# Substitutions in an antibody Fv directed at a GST N-terminal domain

The target is a GST N-terminal domain-containing protein from Gammaproteobacteria: MSENYTLYQYESCPFCYRVRLFLDEAGITLQLKDTMMDQGAFVELIRGGGSPTVPCLRIEDSSGDVRWLYESLDIIKFLKERKNQGNGFVD

The starting antibody Fv is: VH: QVQLVQSGAEVKKPGASVKVSCKAFGYTFTGYTIHWVRQAPGQGLEWVGWIFPRFGVTNYAQKFQGRVTMTRDTSISTAYMELSRLRSDDTAVYYCARSAPSNEKMDIWGQGTMVTVSS VL: DIQMTQSPSSVSASVGDRVTIACRASESIRSRLNWYQQRPGKAPQLLIYAASNLQSGVPSRFSGSGSGTDFTLTINSLQPEDFATYYCQQHNGLHGTFGGGTKLEIK

A model of the two together, with the target as the first chain:
Amino acid sequence: MSENYTLYQYESCPFCYRVRLFLDEAGITLQLKDTMMDQGAFVELIRGGGSPTVPCLRIEDSSGDVRWLYESLDIIKFLKERKNQGNGFVD
Amino acid sequence: QVQLVQSGAEVKKPGASVKVSCKAFGYTFTGYTIHWVRQAPGQGLEWVGWIFPRFGVTNYAQKFQGRVTMTRDTSISTAYMELSRLRSDDTAVYYCARSAPSNEKMDIWGQGTMVTVSS
Amino acid sequence: DIQMTQSPSSVSASVGDRVTIACRASESIRSRLNWYQQRPGKAPQLLIYAASNLQSGVPSRFSGSGSGTDFTLTINSLQPEDFATYYCQQHNGLHGTFGGGTKLEIK
């Protein structure tokens, strides 16, 4: 099944950098939203995810259901598992 | 070097309002959330709310909804907390503290502002 | 709202003792818990963040553990400067709730 991913983050955040570095090394491309430069992204994160912390991965499945996954290491673990399963990461 | 400096002590009567300021030094003010935490004499810490200065977005503890307003002036790196319809049990030291948006730890605190509400 | 219960409310101990302070959340907060030290007349200072990480500059005699609902702060070999009040604080969501505090007094 195809899932759509959006990473809520900002450039100078060290934990966000950890996730972005993993994405680059793994050859994964996904949408980035900047919660420091984009008020809409910040508001989406707190209303949808329930916490202002970053990084946070928004996961939308093929049926339109949305999950919000916090914590850089949990995000990396999740994406590793999806990559190993051959799910589509390419935007 | 990095610090938060608060306005001086206030004495107020019941029914009045108080506005406490918190000026940031030594860091990028709009990059950190400002929390307000109060402590009544001899009591524990009570979280009041936060403001994110870049956008002015706020979130308040349910207990303070309708009585607290948090604002900021980014041109002078200053956050404000206003508490209205004061009553004697609002007597407390009010602290501001910053947190990094990525980890929500309150690593720098202001010195505190004593607000006394008495007849 | 998430309720934070801290125990004991006070403890008497001697320099050199080992002290353990407990904090319980009313629901899982994963590891989203901080510990603060407050000396009399002073603002709180951060000790531990994310349940177990020592803030820069905090002595290694302080340690934190736990996840989910049950957390502890341990102080090994108490020093005179450690006599203070300690607070836990959760940040699982939009609100930050403090425990009631534990006053550590010299015996």

Numbering runs sequentially along each chain. HC and LC mark the heavy and light chains, and unmarked residues belong to the target. None of these antibodies has been made or assayed; all structures and outcomes are computed.

The site comprises several loops and one face of a helix. Initially, HC Trp50, Phe52, Phe55 and Val57 gather around target Phe42, while HC Arg54 hydrogen-bonds to the Met36 backbone. LC Leu94 rests against Ile46, Gly50 and Ser51, and LC Arg32 engages a polar patch formed by Ser51, Thr53 and Glu71.

## 1. HC F55Y/E104G

What HC F55Y/E104G does to predicted binding is leave it about as it is, so the starting design remains the current lead. HC Tyr55 keeps the packing on Gln39 and Phe42 and adds hydrogen bonds to the backbone of Thr35, Met36 and Asp38. However, HC Gly104 all but loses Thr53, and a salt bridge between LC Arg30 and Asp74 disappears. Gains and losses may cancel.

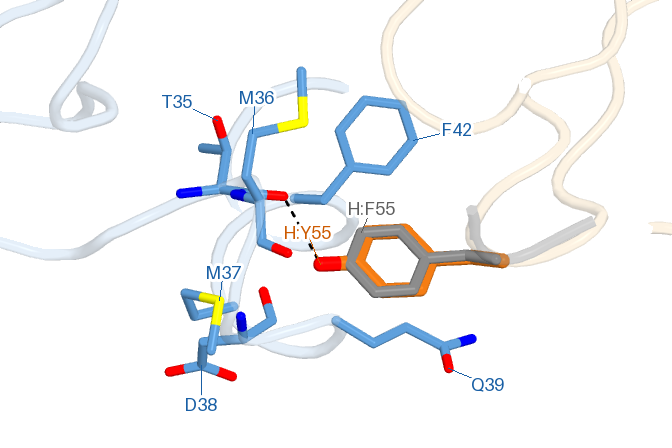
HC F55Y, with the old side chain gray, the new one orange, and target residues including Thr35, Met36 and Asp38 blue. Dashes in these pictures mark polar contacts in a single prediction; some don't hold up in repeat predictions, and the text doesn't count them.

## 2. HC F52S and LC L94Y

HC F52S with LC L94Y counts as a heavy loss for predicted binding. The variant cannot be placed reliably on the target. Serine probably cannot replace an aromatic ring against Met36 and Phe42, and tyrosine may fit poorly where leucine meets Ile46, but their effects cannot be separated.

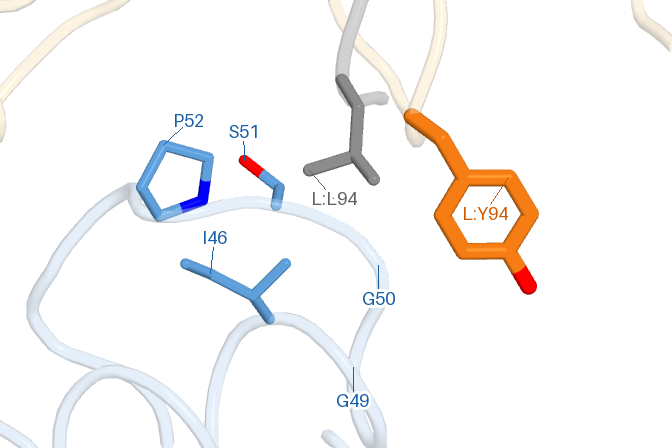
LC L94Y beside target Ile46, Gly50, Ser51 and Pro52.

## 3. HC T30F and LC G93Q

The HC T30F and LC G93Q substitutions compromise predicted affinity. HC Thr30 only grazes Met36, and phenylalanine finds no lasting partner; LC Gln93 remains peripheral, like the glycine it replaces. Elsewhere, HC Trp50 gains Ile46, and Ser51 trades its hydrogen bond with LC Arg32 for one with HC Glu104. These mixed changes do not clearly explain the decline.

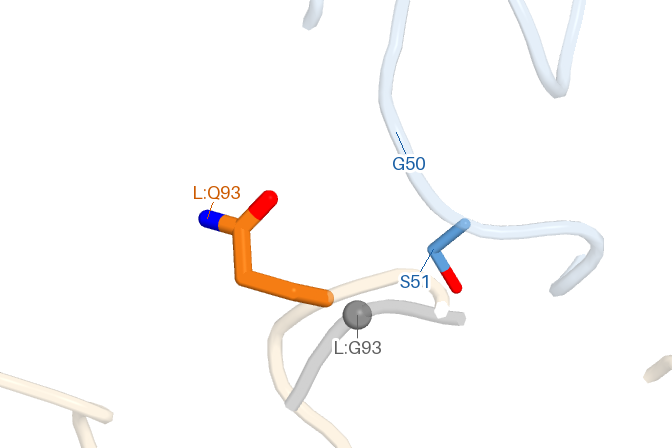
LC G93Q near target Gly50 and Ser51.

## 4. HC F55N and LC R32M

The predicted effect of HC F55N with LC R32M is to weaken binding greatly. No dependable pose emerges. Asparagine removes the ring lying against Met36, Gln39 and Phe42, while methionine cannot reproduce arginine's salt bridge to Glu71 or its hydrogen bonds to Ser51 and Thr53. Either loss could be responsible.

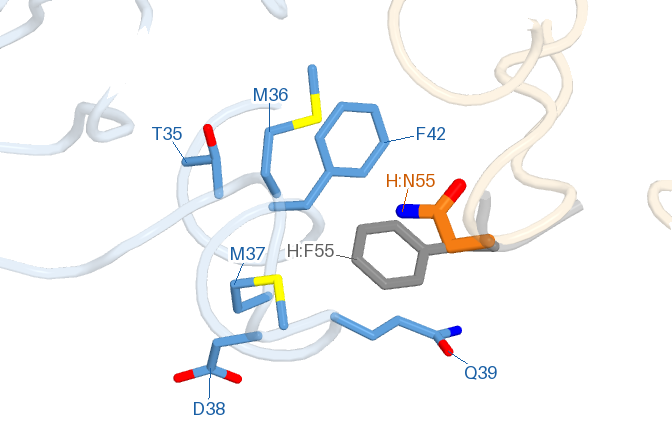
HC F55N, overlaid on the earlier design's pose, with target Met36, Gln39 and Phe42.

## 5. HC G31M/T33Y/S102F

HC G31M/T33Y/S102F rates as a gain for predicted binding and becomes the current lead. HC Met31 packs against Met36, which glycine scarcely reaches. HC Tyr33, replacing a threonine without stable contacts, meets Phe42 and Pro52 and hydrogen-bonds to the Pro52 backbone. HC Phe102 turns serine's glancing contacts into packing on Cys13, Pro14 and Phe15.

Nearby, HC Pro101 gains a backbone hydrogen bond with Val54. Larger side chains appear to fill unused space over nonpolar surface, although no single substitution can take the credit.

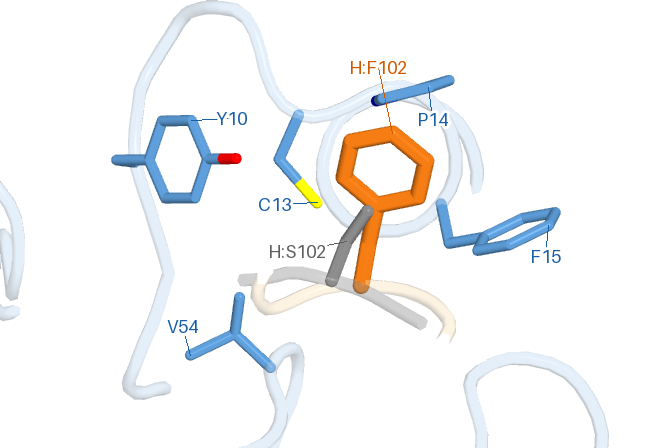
HC S102F with target Cys13, Pro14 and Phe15.

## 6. LC R32Y/N92F

The LC R32Y/N92F substitutions lower the expected affinity. LC Tyr32 still reaches Glu71, through packing and a hydrogen bond, but gives up the salt bridge and the bonds to Ser51 and Thr53. LC Phe92 loses asparagine's faint contact with Ser51, and HC Glu104 leaves Thr53. A neutral ring seems a poor replacement for arginine at this polar patch.

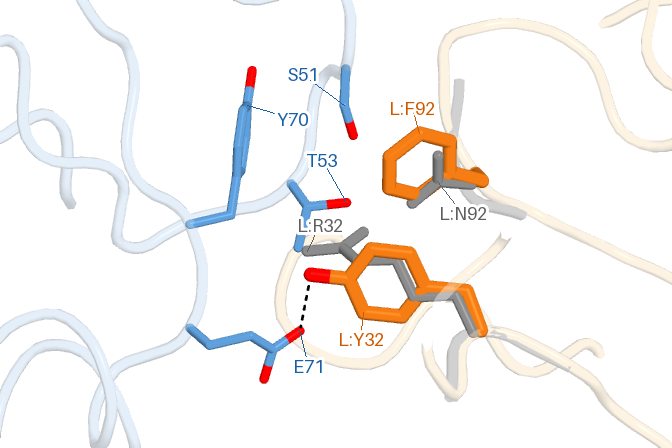
LC R32Y/N92F with target Ser51, Thr53, Tyr70 and Glu71.

## 7. HC F55N/P101I and LC L94I

What HC F55N/P101I with LC L94I does to modelled binding is weaken it severely. The pose is too uncertain for new contacts to be assigned. HC position 55 again loses its ring, removing proline may loosen the loop that meets Tyr10 and Val54, and isoleucine's branching may disturb the fit at Gly50.

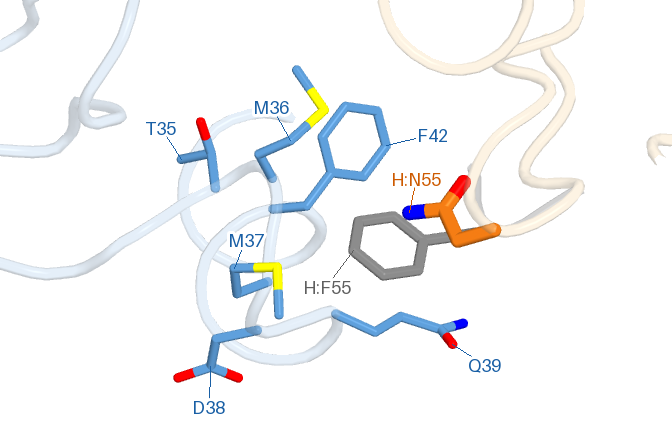
HC F55N, superimposed on the earlier design's pose, with target Thr35 to Gln39 and Phe42.

## 8. HC R54F and LC R32L

HC R54F with LC R32L amounts to a major setback for predicted binding, and no trustworthy pose results. In the current lead, HC Arg54 bonds to the Met36 backbone and LC Arg32 to Ser51, Thr53 and Glu71. Neither replacement side chain can donate a hydrogen bond, which plausibly contributes to the loss.

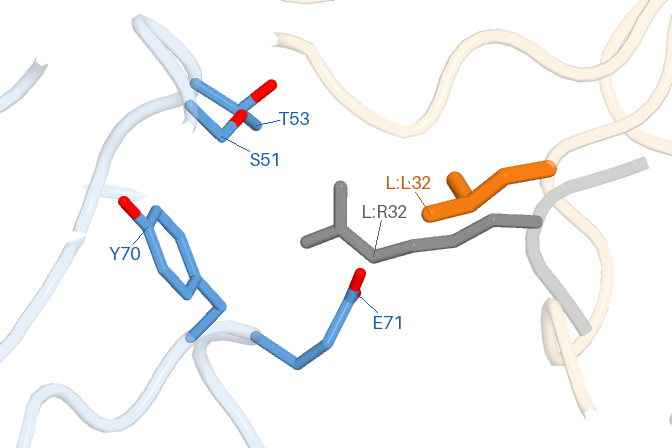
LC R32L beside target Ser51, Thr53 and Glu71.

## 9. HC R54V/F102V and LC R32Q

The HC R54V/F102V and LC R32Q substitutions sharply reduce computed affinity. The binding geometry is again unresolved. The same arginines are removed, along with the ring covering Pro14 and Phe15. Glutamine is polar but cannot form a salt bridge with Glu71; its share of the decline is unknown.

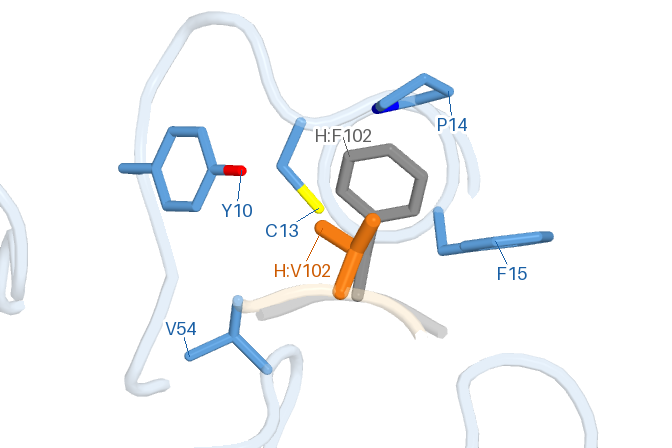
HC F102V with target Tyr10, Pro14 and Phe15.

## 10. HC F55L

The expected effect of HC F55L is to weaken binding greatly. Leucine retains Gln39 and Phe42 but loses phenylalanine's packing along Thr35 to Asp38, and HC Arg54 no longer bonds to the Met36 backbone. This isolated substitution suggests that hydrophobicity is insufficient here, and that an aromatic ring is needed to span helix and loop.

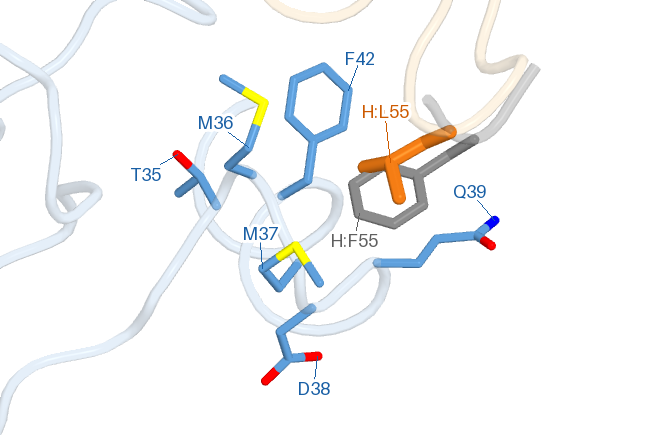
HC F55L against target Thr35 to Gln39 and Phe42.

## 11. HC F55Y

HC F55Y qualifies as an improvement in predicted binding and is carried into the current lead. The ring still packs on Thr35, Gln39 and Phe42, while the hydroxyl allows hydrogen bonds to the backbone of Thr35, Met36 and Asp38. HC E104G may therefore mask a benefit in variant 1, although the surrounding sequence also differs.

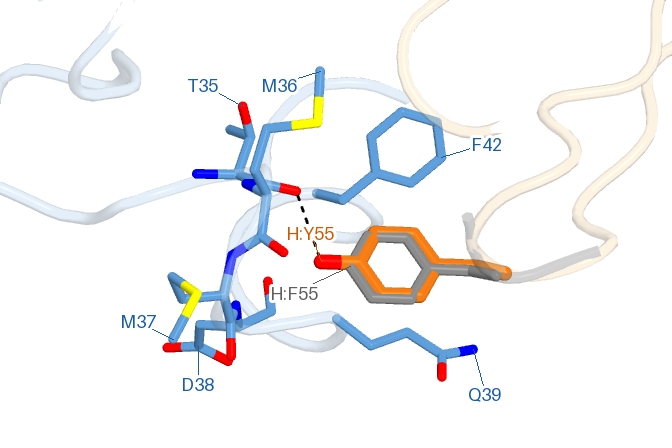
HC F55Y with target Thr35, Met36, Asp38 and Phe42.

## 12. LC G96W

The LC G96W substitution compromises modelled affinity. Neither residue makes sustained contact with the target, yet hydrogen bonds are lost between HC Tyr33 and the Pro52 backbone and between LC Arg32 and Thr53. The added bulk probably acts indirectly, by displacing neighbours at the interface.

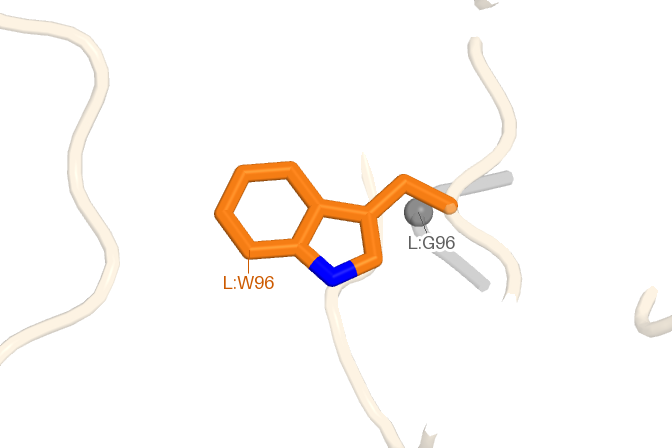
LC G96W, with no target residue near enough to draw.

## 13. HC Y55W and LC G93T

What HC Y55W with LC G93T does to predicted binding is strengthen it, and this variant becomes the current lead. HC Trp55 keeps a hydrogen bond to the Thr35 backbone and exchanges tyrosine's others for packing along Met36 to Asp38, still covering Gln39 and Phe42. LC Thr93 stays as marginal as glycine, though LC Leu94 gains Pro52. The broader ring is a plausible cause, but neither substitution is tested alone.

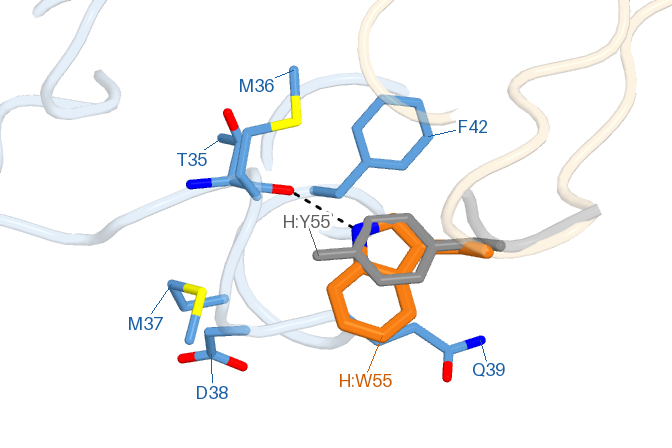
HC Y55W against target Thr35 to Gln39 and Phe42.

## 14. HC F102V

HC F102V counts as a loss for computed binding. Valine keeps Phe15 and picks up Tyr10 and Cys13, but loses Pro14. A flat aromatic face probably complements Pro14 and Phe15 better than a short, branched side chain does.

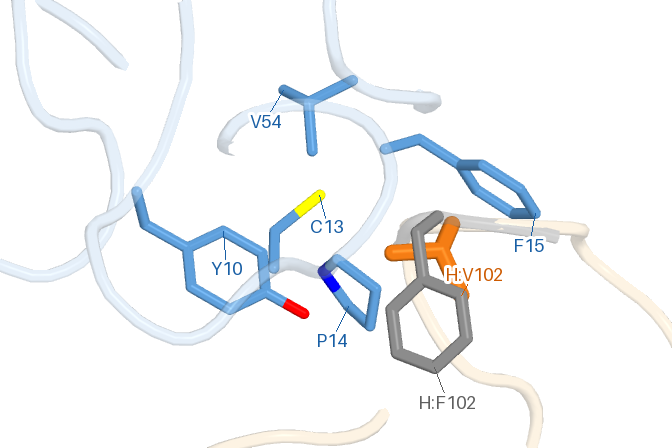
HC F102V among target Tyr10, Cys13, Pro14 and Phe15.

## 15. HC R54Y/V57I

The HC R54Y/V57I substitutions severely compromise predicted affinity. HC Tyr54 preserves a hydrogen bond to the Met36 backbone and packs on that residue, while HC Ile57 adds Gln39 to valine's contact with Phe42. HC Trp50 loses Phe42, perhaps through crowding, but the contacts do not readily explain so large a decline.

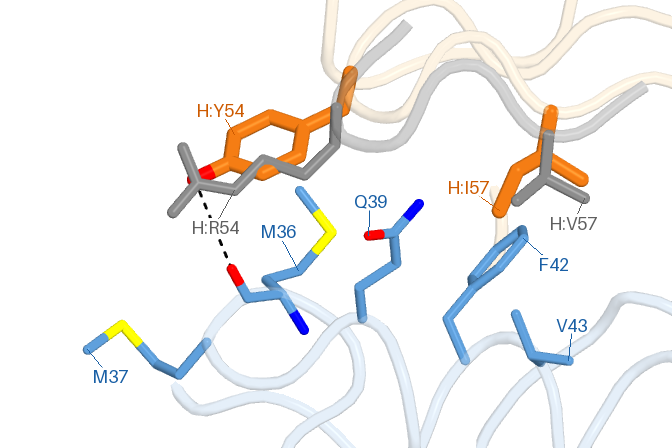
HC R54Y/V57I with target Met36, Gln39 and Phe42.

## The final design and the target's preferences

The best design overall is variant 13, which carries HC G31M/T33Y/F55W/S102F and LC G93T: VH: QVQLVQSGAEVKKPGASVKVSCKAFGYTFTMYYIHWVRQAPGQGLEWVGWIFPRWGVTNYAQKFQGRVTMTRDTSISTAYMELSRLRSDDTAVYYCARSAPFNEKMDIWGQGTMVTVSS VL: DIQMTQSPSSVSASVGDRVTIACRASESIRSRLNWYQQRPGKAPQLLIYAASNLQSGVPSRFSGSGSGTDFTLTINSLQPEDFATYYCQQHNTLHGTFGGGTKLEIK

Its interface is modelled with confidence, and its predicted binding is far better than that of the starting design.

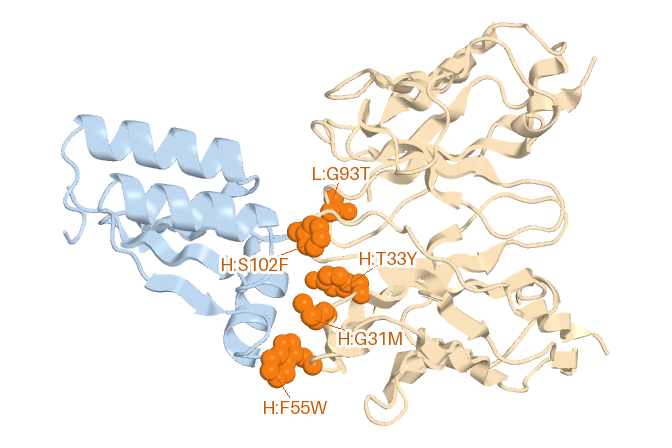
The final complex, with the target pale blue, the antibody pale orange, and side chains that differ from the start as orange spheres.

The predictions favor an aromatic cluster around Met36 and Phe42, built from HC Tyr33, Trp50 and Phe52 together with a ring at HC position 55 that can also hydrogen-bond to the target backbone. They favor phenylalanine over valine at HC position 102, against Pro14 and Phe15. HC Met31 and HC Tyr33 extend the packing, although they are supported only as part of a combination.

The predictions also favor keeping the positive LC Arg32 opposite Glu71, the hydrogen-bond donor HC Arg54 at Met36, and the nonpolar HC Pro101 and LC Leu94 at Tyr10 and Ile46, respectively. That evidence likewise comes from combined substitutions. They argue against non-aromatic side chains at HC position 55 and against tryptophan's bulk at LC position 96, which adds no contact of its own and appears to disturb those of its neighbours.